Client: My target is a PAAR domain-containing protein from Aquitalea: MSRYAIRQHDSLTGGGEVLDVIPDGPVVEGIGLSFVGGKAKCFRCGQVGTIVADGPRGSVGGLNGYTVALNNDLVMCHCPVPPRLLHSSTAWQVD

My starting binder is this nanobody: EVQLVESGGGLVQPGGSLRLSCAASGYDFSDNIMGWYRQAPGKGREFVAAILPDGTAKYADSVKGRFTISRDNSKNTVYLQMNSLRAEDTAVYYCAALDSAIFAFGYWGQGTQVTVSS

Where do they meet?

Consultant: Numbering each chain sequentially, the binder's CDR3 lies against target Val36, Gly37 and Thr50, along with Val52 and Ala53. CDR2 meets the target loop from Cys77 to Pro82, and the framework adds contacts that include target Asp54 and Leu74. All structures and binding effects here are a prediction model's presumably reasonable guesses, not measurements.

Client: True or false: with binder Tyr59 to Phe, predicted binding falls below that of the starting design.

Consultant: False; it is predicted to bind better, and this mutant becomes the current lead. This CDR2 position hydrogen-bonds to target Pro80 backbone to backbone, so the bond survives removal of the hydroxyl. Binder Lys64 loses its contact with that proline. The contacts do not explain the gain.

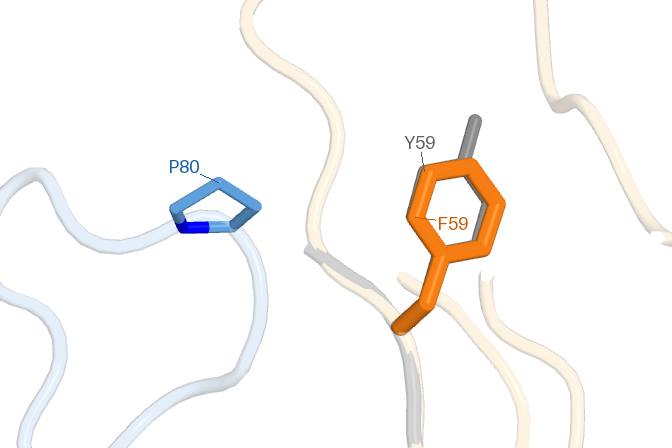
Tyr59 to Phe beside target Pro80, with the old side chain gray, the new one orange and the target blue. The close-ups each come from a single predicted structure, whose polar contacts are dashed; the text counts only contacts that most of the models share.

Client: In the model, does binder Ala57 to Asn tighten or loosen the complex?

Consultant: It loosens the modelled complex relative to the current lead. Either residue at this CDR2 position only grazes target Pro80. The larger, polar side chain gains no contact, though why it does harm is unclear.

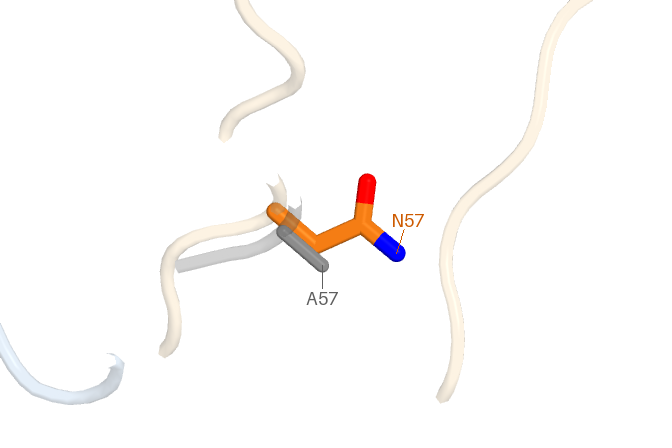
Ala57 to Asn in the binder.

Client: Would binder Phe59 to His together with Phe103 to Ile tighten or loosen the grip?

Consultant: Loosen it greatly, by prediction. In the current lead, Phe59 bonds to the backbone of target Pro80, while Phe103 in CDR3 rests against target Val36, Gly37 and Thr50 and shares a backbone hydrogen bond with Ala53. The mutant cannot be placed reliably, and this pair alone cannot tell us which mutation is responsible.

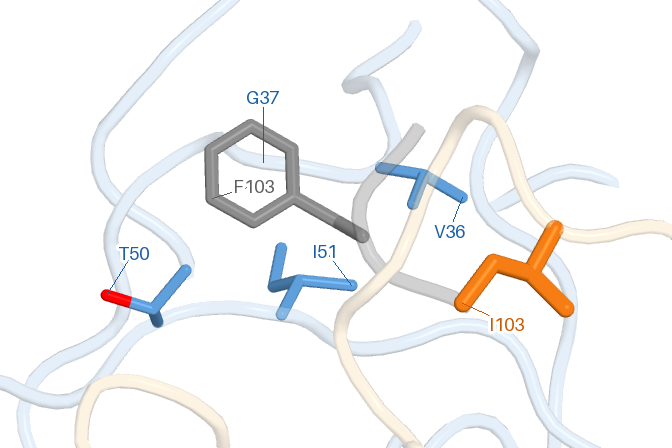
Phe103 to Ile, overlaid near target Val36, Gly37, Thr50 and Ile51.

Client: What does binder Ala57 to Thr, with Phe59 to Tyr, do to the strength of the complex?

Consultant: It is predicted to weaken it severely, leaving no dependable arrangement beside target Pro80. Tyr59 simply restores the starting residue, which supports a backbone bond to that proline, so suspicion falls on Thr57. Its branched side chain may disturb the shape of CDR2.

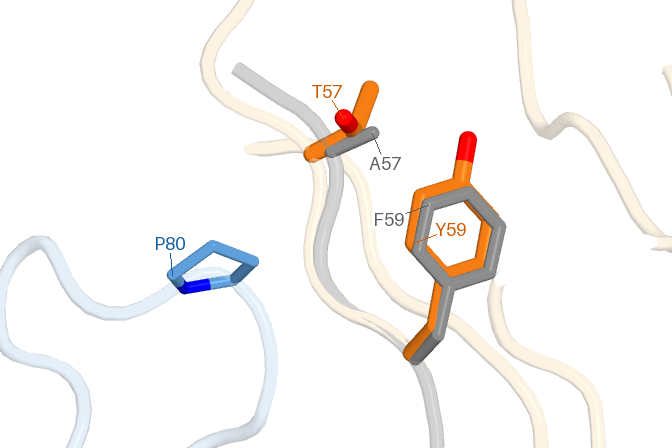
Ala57 to Thr and Phe59 to Tyr, with target Pro80.

Client: Would binder Phe103 to Leu bind any differently from the current lead?

Consultant: Yes, far more weakly in the prediction, with no convincing fit. Leucine is still hydrophobic, but smaller and not flat. I infer that the patch around target Gly37, which has no side chain to cover its backbone, suits the broad face of a ring.

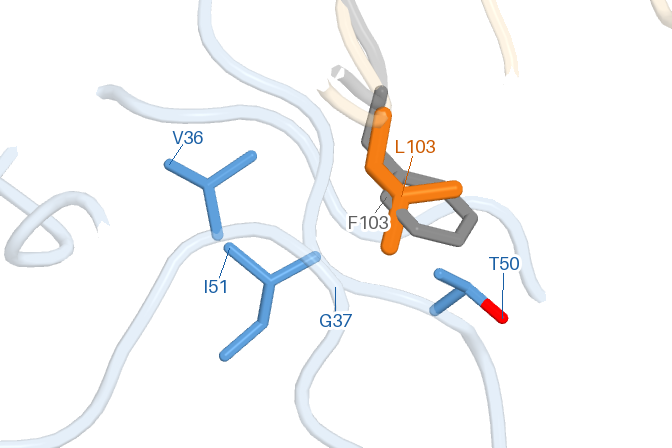
Phe103 to Leu, with target Val36, Gly37, Thr50 and Ile51.

Client: True or false: with Phe103 to His, the binder is expected to bind less well than the current lead.

Consultant: True, much less well, and the model finds no trustworthy placement. Histidine offers a flat ring, but a smaller, more polar one, probably a poor cover for target Val36, Gly37 and Thr50. Flatness alone seems insufficient.

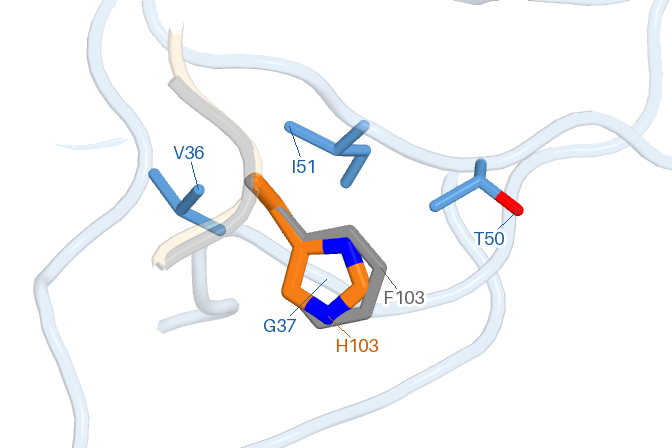
Phe103 to His, with target Val36, Gly37, Thr50 and Ile51.

Client: Does binder Lys58 to Leu tighten or loosen the computed complex?

Consultant: Neither; predicted binding is about the same, and the current lead keeps lysine. Lys58, in CDR2, hydrogen-bonds to the backbone of target Cys77, His78 and Cys79 and lies against Cys79, Pro80 and Pro82. Leucine gives up those bonds and touches target Met76 and Pro82. Meanwhile, binder Asp54 gains a hydrogen bond to target His78, binder Thr56 meets that histidine, and binder Phe105 reaches target Met76. These additions plausibly offset the loss.

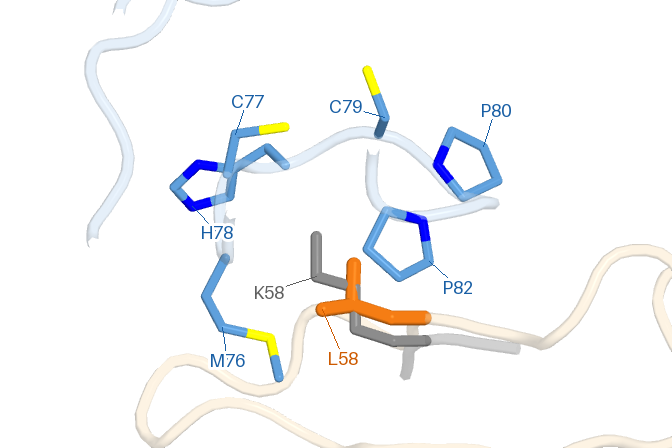
Lys58 to Leu, with target Met76 through Pro80 and Pro82.

Client: Would binder Lys58 to Asn tighten or loosen the hold on the target?

Consultant: Loosen it, the model suggests. The shorter asparagine retains only the backbone bond to target Cys79 and the contact with Pro82. Binder Ile33, Thr56 and Phe105 gain contacts with target Met76, His78 and Val52, respectively, but apparently too little to compensate. Asparagine may offer neither lysine's reach nor leucine's nonpolar surface.

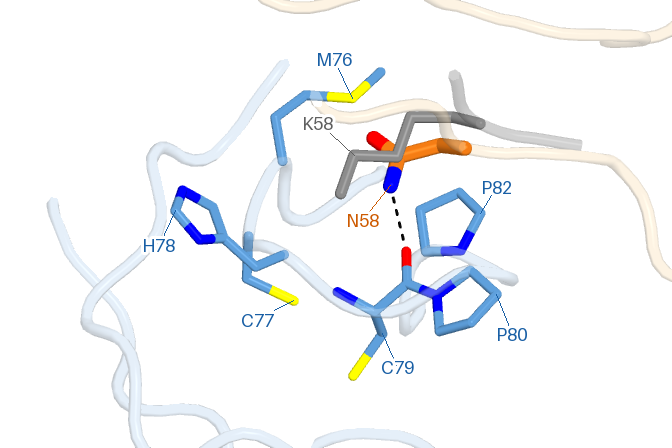
Lys58 to Asn, with target Met76 through Pro80 and Pro82.

Client: What does binder Phe103 to Tyr do to binding strength?

Consultant: It weakens predicted binding. The ring still covers target Val36, Gly37 and Thr50, and the backbone bond to Ala53 persists, so the contacts show no cause. Perhaps the added hydroxyl sheds water without finding a new partner.

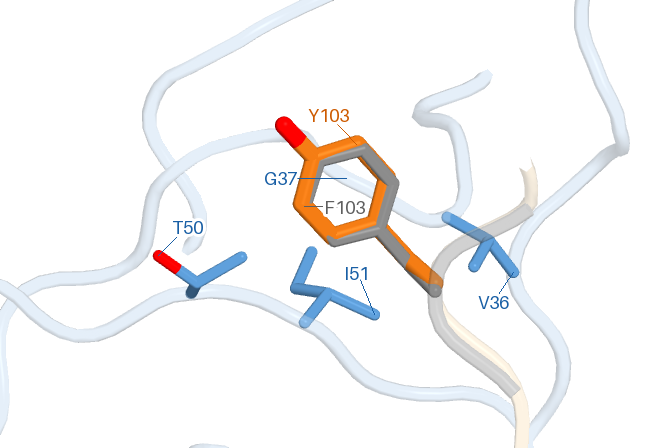
Phe103 to Tyr, with target Val36, Gly37, Thr50 and Ile51.

Client: Would binder Phe103 to Ile, by itself, change binding compared with the current lead?

Consultant: Yes, it is computed to be far weaker, with no reliable docking. This mutation is therefore damaging even without His59. Like leucine, branched isoleucine probably cannot reproduce the ring's broad contact with target Val36, Gly37 and Thr50.

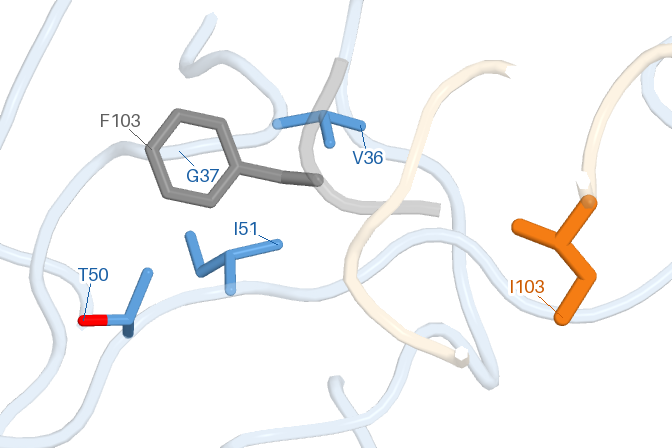
Phe103 to Ile, overlaid beside target Val36, Gly37, Thr50 and Ile51.

Client: True or false: with Phe59 to Glu and Ala104 to Lys, the binder no longer matches the current lead's predicted binding.

Consultant: True, it falls far short, and its modelled position becomes uncertain. In the current lead, Phe59 bonds to the backbone of target Pro80, and Ala104 in CDR3 just brushes target Ala53. New charges may be costly beside those nonpolar residues, but I cannot separate the two effects.

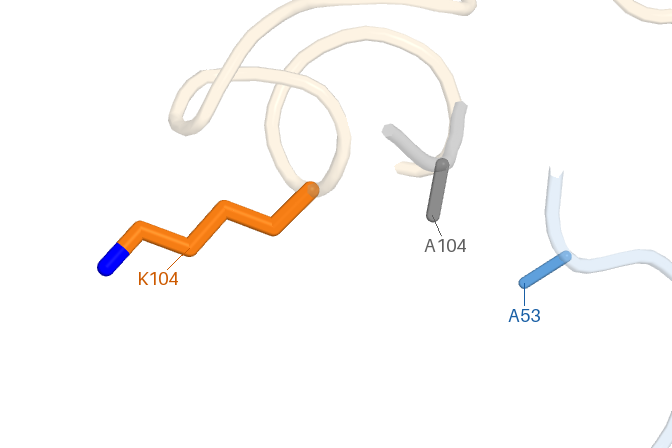
Ala104 to Lys, overlaid near target Ala53.

Client: In the model, does binder Leu98 to Val make the complex tighter or looser?

Consultant: The modelled complex is looser. Leu98 in CDR3 sits against target Val52, whereas valine, one carbon shorter, hardly reaches it. This hydrophobic contact seems to need the extra length.

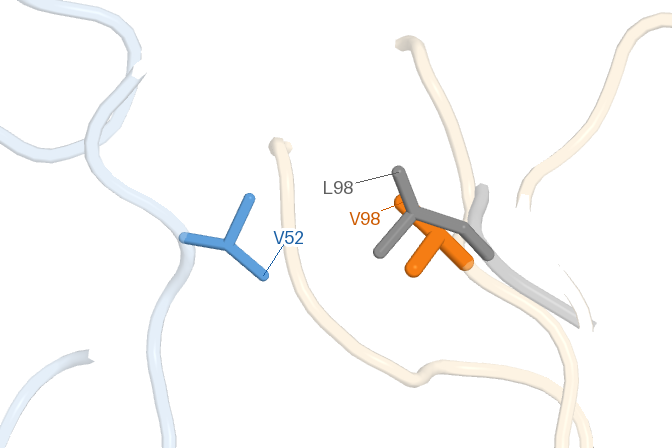
Leu98 to Val, with target Val52.

Client: Would binder Lys58 to Arg tighten or loosen the grip?

Consultant: Loosen it sharply, according to the prediction. Arginine keeps the positive charge, yet no credible bound arrangement emerges. Its long side chain and wide tip may not fit where lysine bonds to the backbone of target Cys77 through Cys79. Charge alone appears insufficient.

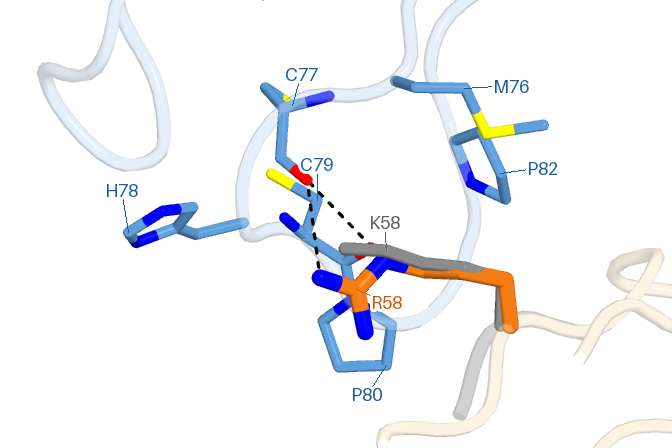
Lys58 to Arg, with target Met76 through Pro80 and Pro82.

Client: What does binder Lys58 to His do to the strength of the complex?

Consultant: It strengthens the predicted complex, so the current lead now carries His58 and Phe59. Histidine keeps hydrogen bonds to the backbone of target Cys77 and Cys79, loses the one to His78, and nestles against Met76, Cys77, His78 and Pro82. Binder Thr56 also gains contact with target His78. The compact ring seems to combine lysine's hydrogen bonding with leucine's packing.

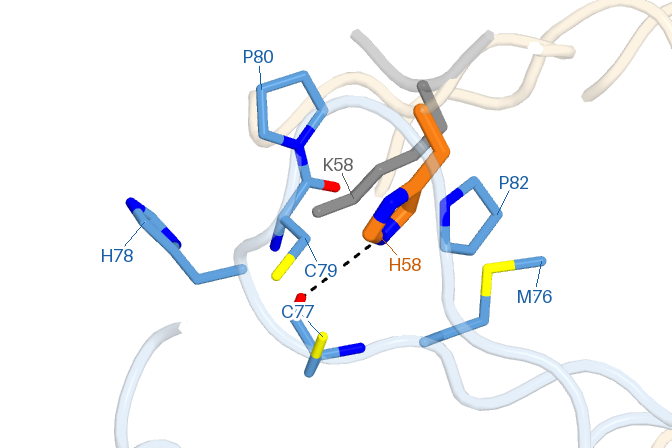
Lys58 to His, with target Met76 through Pro80 and Pro82.

Client: Would binder Ala50 to Thr plus Phe105 to Leu bind any differently from this current lead?

Consultant: Yes, much more weakly, by prediction. Ala50 in CDR2 only skims target Met76, while Phe105 in CDR3 leans on target Val52. The mutant has no well-defined placement. Crowding by threonine or loss of the ring could be responsible, but neither is isolated.

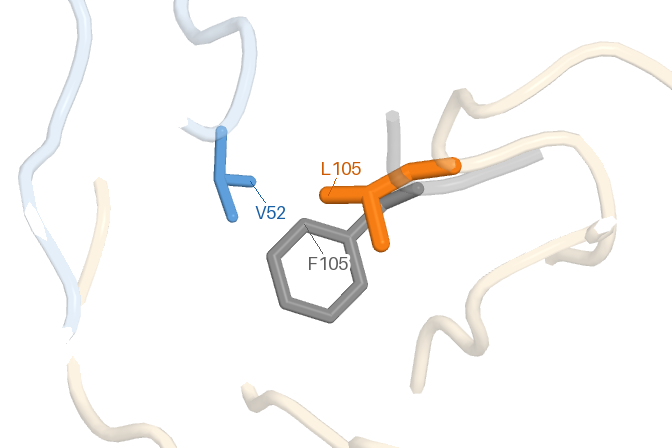
Phe105 to Leu, overlaid near target Val52.

Client: True or false: binder Phe103 to Ser is predicted to bind less well than the current lead.

Consultant: True, by a wide margin. Tiny, polar serine holds no stable contact where the ring covers target Val36, Gly37 and Thr50, and the binder shifts. Its framework Tyr37 leaves target Asp54 for Ala53, and its Phe47 loses target Pro82, although its Ile33 gains target Met76. The ring apparently helps position the whole interface.

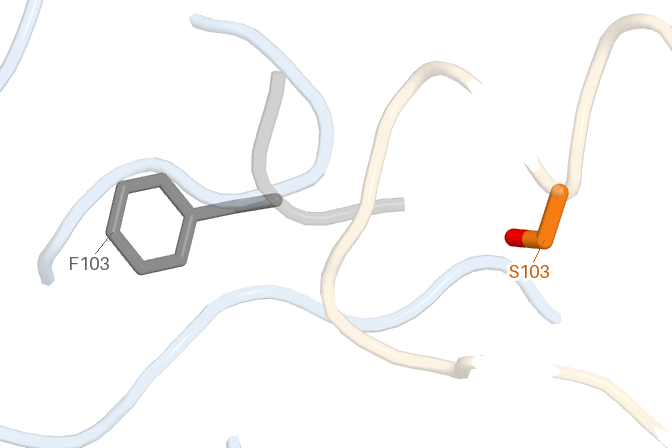
Phe103 to Ser, with the two binders overlaid.

Client: In the model, does binder Ile102 to Ser with Phe103 to Trp tighten or loosen the complex?

Consultant: It tightens the modelled complex, and both mutations join the current lead. Tryptophan preserves the contacts with target Val36, Gly37 and Thr50 and the backbone bond to Ala53, while extending to Val52. Binder Ile33 also picks up target Met76. CDR3 position 102 scarcely meets target Val36 before or after. The larger ring is a plausible cause, but neither mutation appears alone, so the credit belongs to the pair.

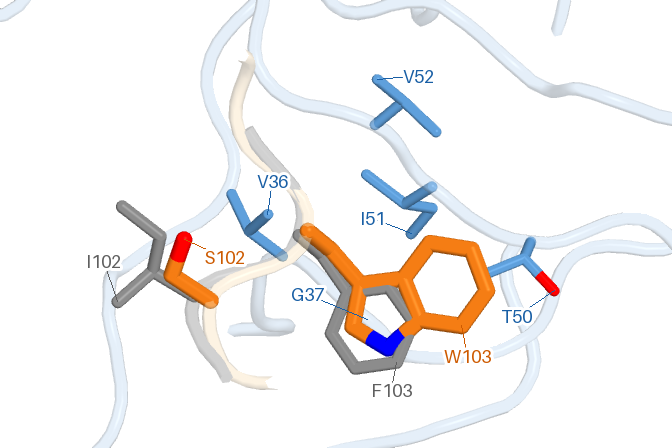
Ile102 to Ser and Phe103 to Trp, with target Val36, Gly37 and Thr50 through Val52.

Client: Which design is best overall?

Consultant: The one carrying Lys58 to His, Tyr59 to Phe, Ile102 to Ser and Phe103 to Trp: EVQLVESGGGLVQPGGSLRLSCAASGYDFSDNIMGWYRQAPGKGREFVAAILPDGTAHFADSVKGRFTISRDNSKNTVYLQMNSLRAEDTAVYYCAALDSASWAFGYWGQGTQVTVSS

It is predicted to bind far better than the starting design, with moderate confidence in its interface.

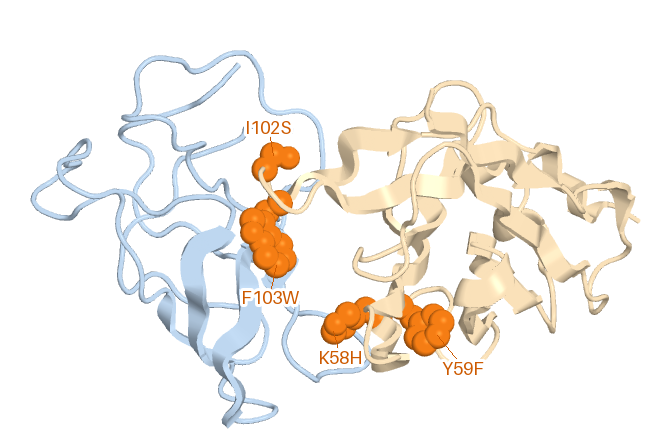
The final complex, with the target pale blue, the binder pale orange and the side chains that differ from the start as orange spheres.

Client: What does this target want from a binder?

Consultant: The predictions favor a large, mostly nonpolar aromatic ring at binder position 103, covering target Val36, Gly37 and Thr50, with tryptophan alongside Ser102 faring best. At binder position 58, they favor histidine, which both bonds to the target loop's backbone and lies against Met76 and Pro82. They also prefer phenylalanine to tyrosine at binder position 59, small alanine at 57, and leucine's reach at 98. In support, the binder's Tyr37 bonds to target Asp54, its Phe47 meets target Leu74 and Pro82, its Ile33 touches target Met76, and its Asp61 and Lys64 contact target Val81.

On the binder, the predictions disfavor aliphatic, small or more polar replacements at 103, arginine or asparagine at 58, asparagine or threonine at 57, and valine at 98. Glu59 with Lys104 and Thr50 with Leu105 also fare poorly, though that evidence applies only to the pairs.